Client: The target is a DUF721 domain-containing protein from an unclassified Parcubacteria group, possibly a single domain: MAWIDINKILKSVKSRPQIKDKLKEQIIKKYLQKKRGIRDIVFRKGTLKIKVESTGLFQELFLNKENFRKEINDYLKEDTVEEVVLKRG

The starting minibinder is: SEEEEKRNLIRIVEETVREVLRKMPKHPPSPGQLREFMRDLKNLFRHMLSVGILTRREFYRVARREIKKAKMPLIRKAMLDVLREVVNE

This is the structural model for those sequences.
Amino acid sequence: MAWIDINKILKSVKSRPQIKDKLKEQIIKKYLQKKRGIRDIVFRKGTLKIKVESTGLFQELFLNKENFRKEINDYLKEDTVEEVVLKRG
Amino acid sequence: SEEEEKRNLIRIVEETVREVLRKMPKHPPSPGQLREFMRDLKNLFRHMLSVGILTRREFYRVARREIKKAKMPLIRKAMLDVLREVVNE
Repeated sequence: MAWIDINKILKSVKSRPQIKDKLKEQIIKKYLQKKRGIRDIVFRKGTLKIKVESTGLFQELFLNKENFRKEINDYLKEDTVEEVVLKRG
Repeated sequence: SEEEEKRNLIRIVEETVREVLRKMPKHPPSPGQLREFMRDLKNLFRHMLSVGILTRREFYRVARREIKKAKMPLIRKAMLDVLREVVNE
């Protein structure tokens, strides 16, 4: 018989939005670092914000934003990213 | 901001350790229960440290401060031993 249920506390910690979002952000960063001139990646509350280094890549991603979102969610194997926000810079 | 993220995780670490202390039974654990507690606590600390927002030194300072509030000397020492082990990995 367990003296205290630490695993229940761990599950509570894992469920906190700040922790969940940060861990998902780290996974997304690893995926995207292999791809293109994409930087300043931030993920929070279903929204992925990224900065795109060139106008050409920005236009490509903007026109294909839904496919890009689905590509990322396929990598995550879950429907985590609900919206993608692109910034030119 | 990075400062806001750091403050938020500090708060989560503080709340988590306080929850462990609050949920602690009033009676001491058996030797087997103590081993399970230390193993599970180690996993909890590893998870919070793995988020990567706090350095090992910062995590140690925050967690140690709260652990020192434990009333049972045996448990306080066990928790500090776990903390030292985790941050020195």

How does it sit?

Consultant: All structures and binding effects here are computed, not measured. The binder's first two helices cover the target's helical I6, I9, L10, V13 and I19. Binder M24, P25, P29 and F37 gather around the target's loop residue W3, while binder E5 and E15 form salt bridges with target K22 and R16.

Client: Is the candidate with H47->F a better binder than the start?

Consultant: Yes, it is predicted to be better. On the binder's second helix, histidine touches target L10 and K14. Phenylalanine keeps both and adds V13, I19 and L23, so the larger, nonpolar ring probably fills this hydrophobic patch better. This becomes the current lead.

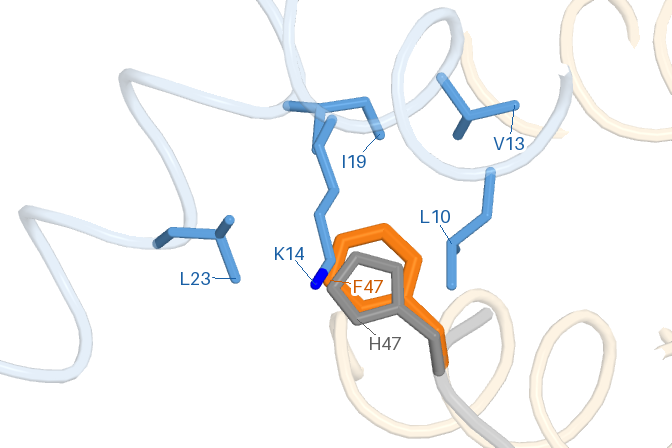
H47->F, with the old side chain gray, the new one orange, and target L10, V13, K14, I19 and L23 blue. Only one of the repeated predictions is pictured each time, with dashes for its possible hydrogen bonds; the text goes by what most predictions agree on, which may be fewer bonds.

Client: Does binding rise after M24->T?

Consultant: No, predicted binding stays flat. Either side chain at this loop position rests against target W3, though binder M72 loses its own contact there. The current lead keeps methionine.

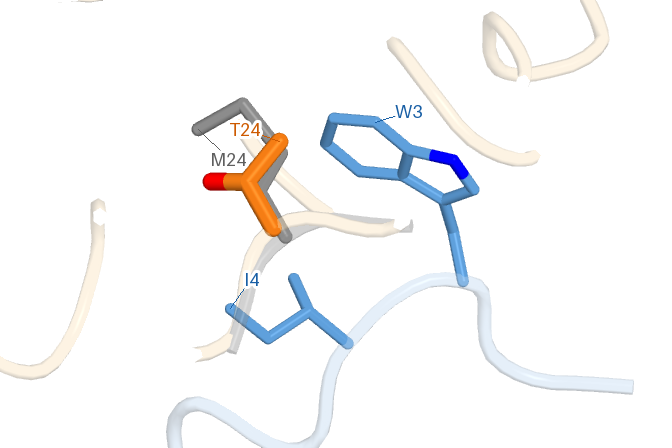
M24->T beside target W3 and I4.

Client: Is the binder improved by D40->S with S50->A?

Consultant: It appears not; the prediction hardly changes. On the second helix, position 40 still touches target I6, and position 50 still hydrogen-bonds to target Q26 through the backbone, which needs no serine hydroxyl. Neither mutation is kept.

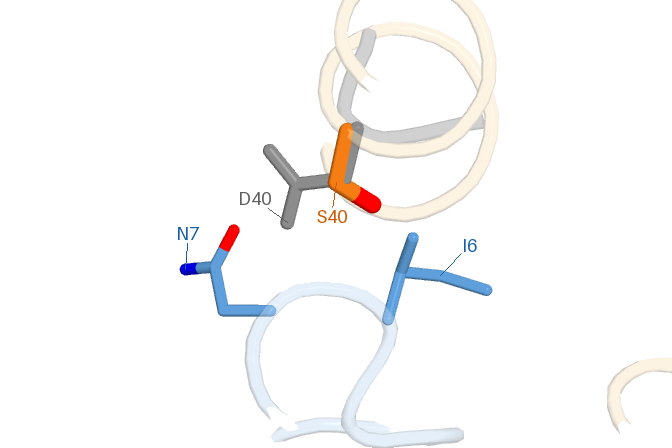
D40->S beside target I6 and N7.

Client: I'm thinking about E5->Y with H27->N. Worth it?

Consultant: Probably, yes; a gain in binding is predicted. On the first helix, position 5 trades its salt bridge with target K22 for packing against R44, on a target strand, and binder E2 gains a salt bridge to that arginine. In the loop, N27 keeps the backbone hydrogen bond to target W3. Aromatic rings suit arginine's flat charged group, which may help, but neither mutation can be credited alone. Both join the current lead.

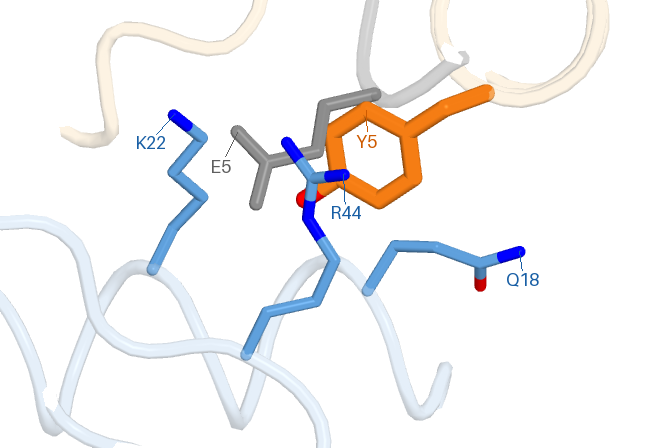
E5->Y near target Q18, K22 and R44, with the old binder laid onto the new pose.

Client: Does the candidate with E15->D and E19->K beat the current lead?

Consultant: No, they are predicted to be on par. On the first helix, the shorter aspartate still pairs with target R16. Lysine keeps position 19 against target I9 and adds a hydrogen bond to S12, without evident benefit. Both are left out.

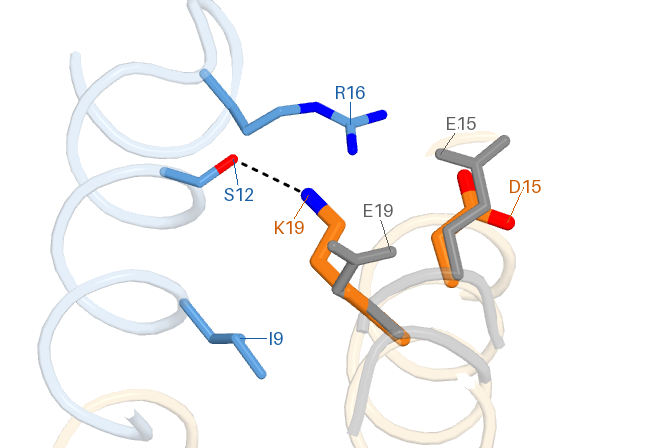
E19->K and E15->D with target I9, S12 and R16.

Client: Tell me whether binding rises after E2->V with K23->R.

Consultant: No, it is predicted to fall. Valine gives up the salt bridge to target R44. Arginine adds packing on target I4 and I9 but, like the lysine it replaces, sits near the target's positive K8. Either first-helix mutation could be responsible, and both are dropped.

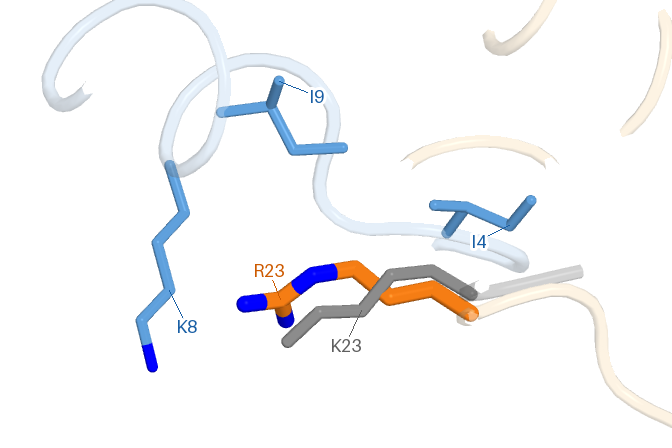
K23->R near target I4, K8 and I9.

Client: Do E19->L and L44->Q improve the binder?

Consultant: It appears not; modelled binding worsens. Position 19 stays on target I9. On the second helix, glutamine retains leucine's contacts with target I6 and L10 and hydrogen-bonds to N7, while binder V20 shifts from target I6 and I9 to L10. A polar amide may be costly amid these hydrophobic residues, though the pairing leaves that uncertain.

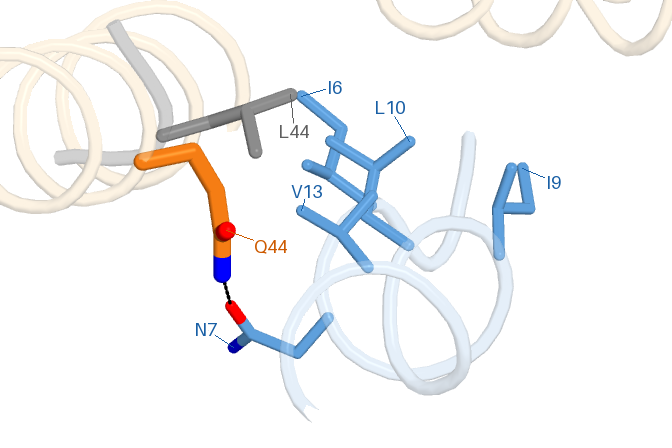
L44->Q among target I6, N7, I9, L10 and V13.

Client: Would M48->H with M72->I be worthwhile?

Consultant: Probably not; binding is predicted to fall sharply. On the second helix, M48 only grazes target V13, whereas histidine presses against it. The loop's position 72 loses target W3, and binder I53 loses target I19. Burying a polar ring, losing that packing, or both may explain the drop.

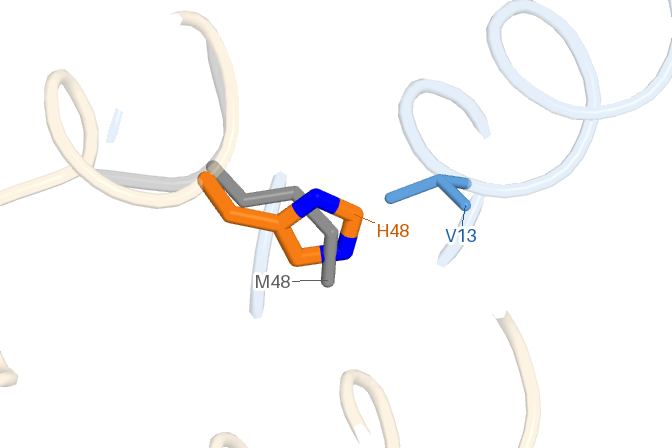
M48->H beside target V13.

Client: Is the candidate with E2->Q and Y5->H better than the current lead?

Consultant: No, they are level in the predictions. Glutamine forfeits the salt bridge to target R44, while histidine lies against that arginine as tyrosine does and adds a hydrogen bond. Either the new bond compensates or the bridge matters little. The current lead stands.

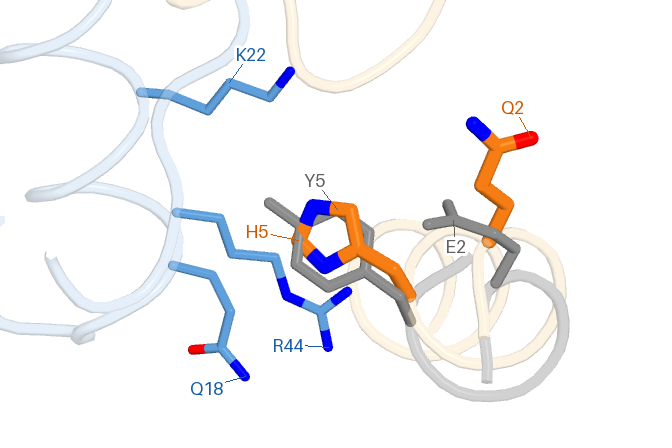
Y5->H and E2->Q with target Q18, K22 and R44.

Client: Does M24->I raise binding?

Consultant: No, computed binding holds steady. Isoleucine touches target W3 just as methionine and threonine do, suggesting some freedom of shape at this loop position.

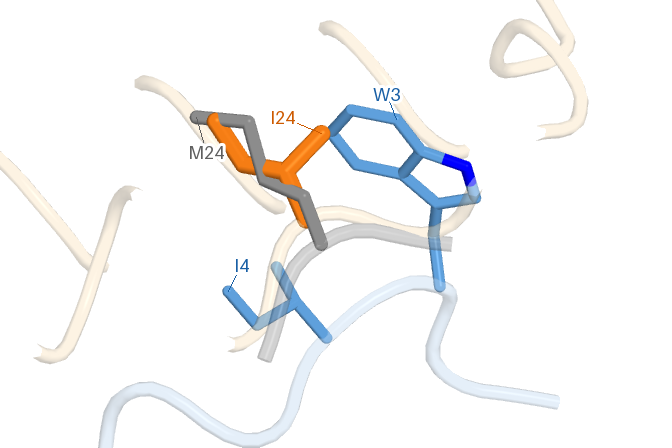
M24->I beside target W3 and I4.

Client: Is Y5->E with V51->M an improvement?

Consultant: Apparently not; predicted binding weakens. Glutamate regains target K22 but lies near the target's negative E25, and binder positions 2 and 5 both let go of target R44. On the second helix, methionine reaches target L23 but loses the backbone hydrogen bond to Q26. Either mutation could carry the cost.

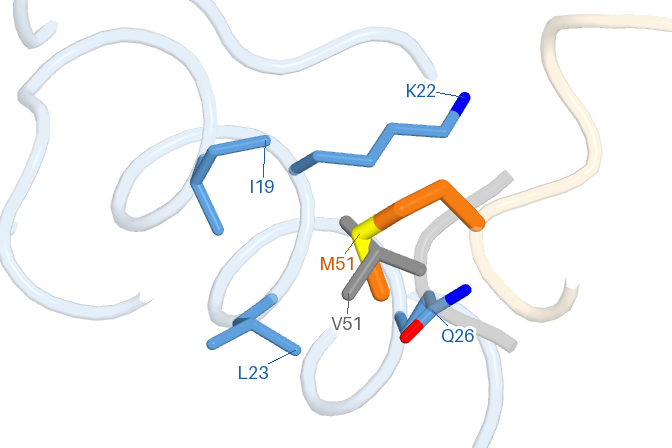
V51->M among target I19, K22, L23 and Q26.

Client: What about V51->L alone? Worth it?

Consultant: Probably not; weaker binding is expected. Leucine keeps valine's contacts with target I19, K22 and Q26 and adds L23. However, binder F47 loses target V13, and binder I53 loses target I19. The extra bulk seems to disturb its neighbours, so valine stays.

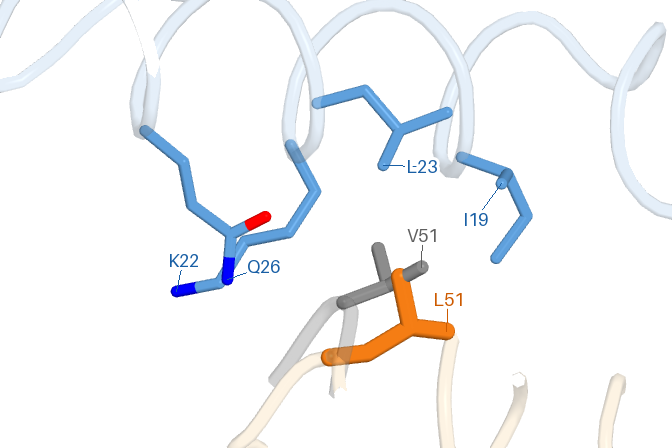
V51->L among target I19, K22, L23 and Q26.

Client: Is the P29->M candidate the better binder?

Consultant: No, it is predicted to match the current lead. Methionine takes over proline's contact with target W3 in the loop. Elsewhere, contacts come and go, perhaps cancelling out: binder L41 gains target I6, for instance, as binder V20 loses it.

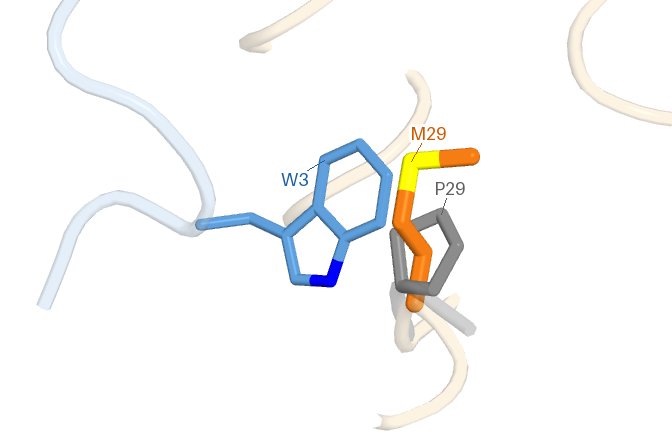
P29->M beside target W3.

Client: Does binding go up with E2->M and Y5->S?

Consultant: No, it goes down in the predictions. Methionine finds no stable partner and the small serine merely brushes target K22, so both the salt bridge and the ring packing on target R44 vanish. That is a plausible cause, although packing on target Q18 and I19 also thins.

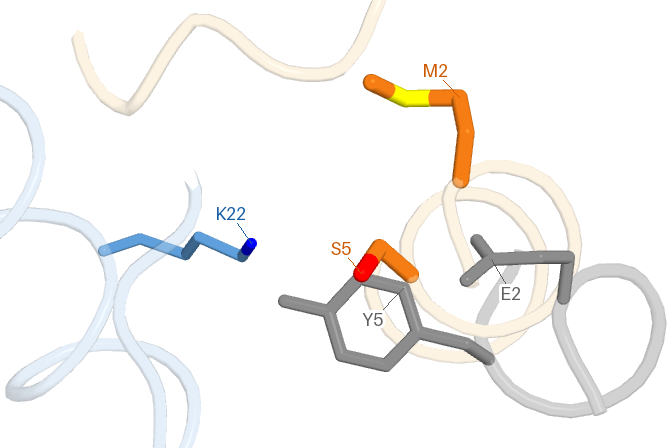
Y5->S and E2->M with target K22, the old binder laid onto the new pose.

Client: Is the binder improved by Y5->H alone?

Consultant: It appears not; predicted binding is about the same. Histidine again preserves the packing on target R44 and adds a hydrogen bond. Since the outcome is alike with or without E2->Q, the salt bridge looks dispensable, at least alongside histidine. Tyrosine stays.

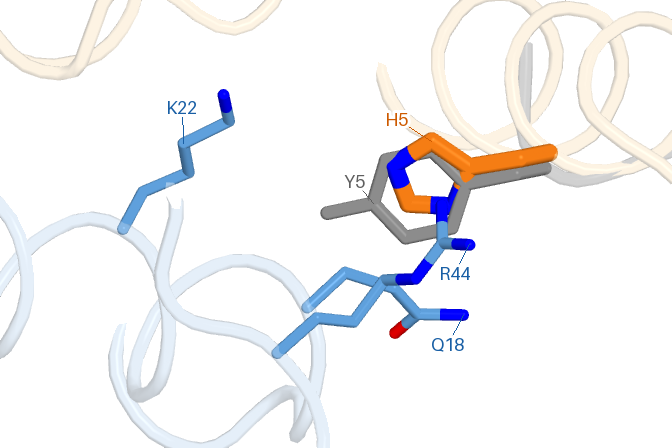
Y5->H near target Q18, K22 and R44.

Client: Is V20->M with L41->F worth making?

Consultant: Not for binding; no change is expected. On the first helix, methionine covers target I6 and I9 as valine does. On the second, position 41 hardly reaches target I6 with either side chain. The added size finds no new partners.

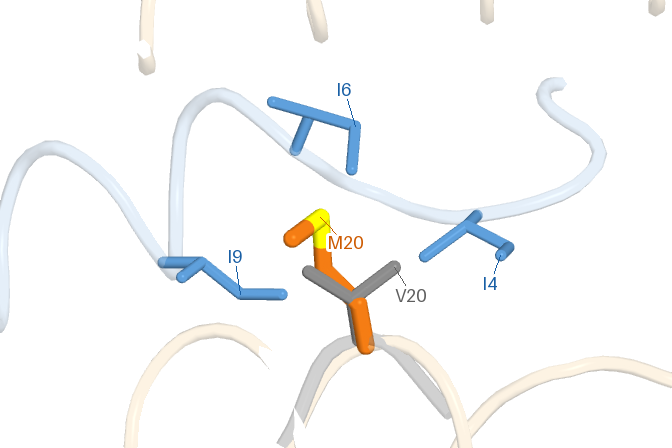
V20->M near target I4, I6 and I9.

Client: Does L44->Y give a better binder than the current lead?

Consultant: No, a far poorer one is predicted. Leucine touches target I6 and L10, but tyrosine holds only L10, and binder V20 comes away from target I6 and I9. With the glutamine candidate also faring worse, this site probably prefers a compact, nonpolar side chain.

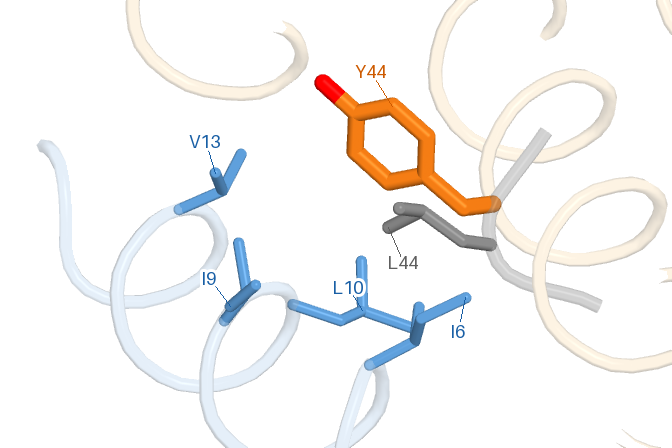
L44->Y among target I6, I9, L10 and V13.

Client: Does binding rise after M48->L with I53->M?

Consultant: No, computed binding falls. Position 48 still only skims target V13, while the loop's position 53 moves from target I19 to K22. Losing that hydrophobic partner may hurt, but an effect of leucine within the binder cannot be excluded.

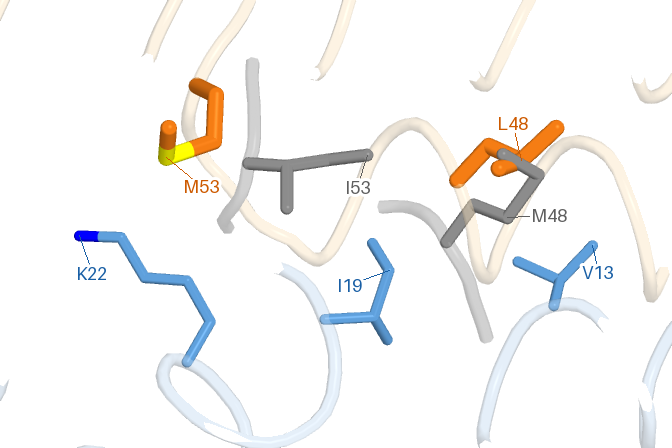
I53->M and M48->L with target V13, I19 and K22.

Client: Which design is best overall?

Consultant: The candidate carrying H47->F, E5->Y and H27->N. It is predicted to bind far better than the start, with a confidently modelled interface: SEEEYKRNLIRIVEETVREVLRKMPKNPPSPGQLREFMRDLKNLFRFMLSVGILTRREFYRVARREIKKAKMPLIRKAMLDVLREVVNE

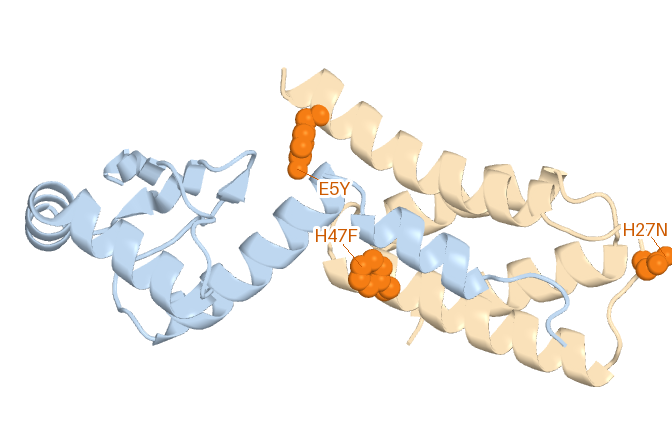
The final complex, with the target pale blue, the binder pale orange, and the side chains from E5->Y, H27->N and H47->F as orange spheres.

Client: So what does this target want from a binder?

Consultant: The predictions favor well-fitted hydrophobic side chains along the target's helical surface from I6 to L23: phenylalanine at binder position 47, leucine at 44 and a small valine at 51, supported by V20 and I53. They also appear to favor a ring at binder position 5, tyrosine or histidine, against target R44. Target W3 is enclosed by binder residues including F37 and the loop from 24 to 29, where positions 24 and 29 tolerate some substitution. Either acidic residue at binder position 15 pairs with target R16.

They argue against extra bulk at binder positions 44 and 51. Less certainly, because those mutations come in pairs, they also discourage polar groups at 44 or 48, disturbing I53 or M72, and abandoning target R44. An added contact is no guarantee of better predicted binding, especially when neighbouring residues lose theirs.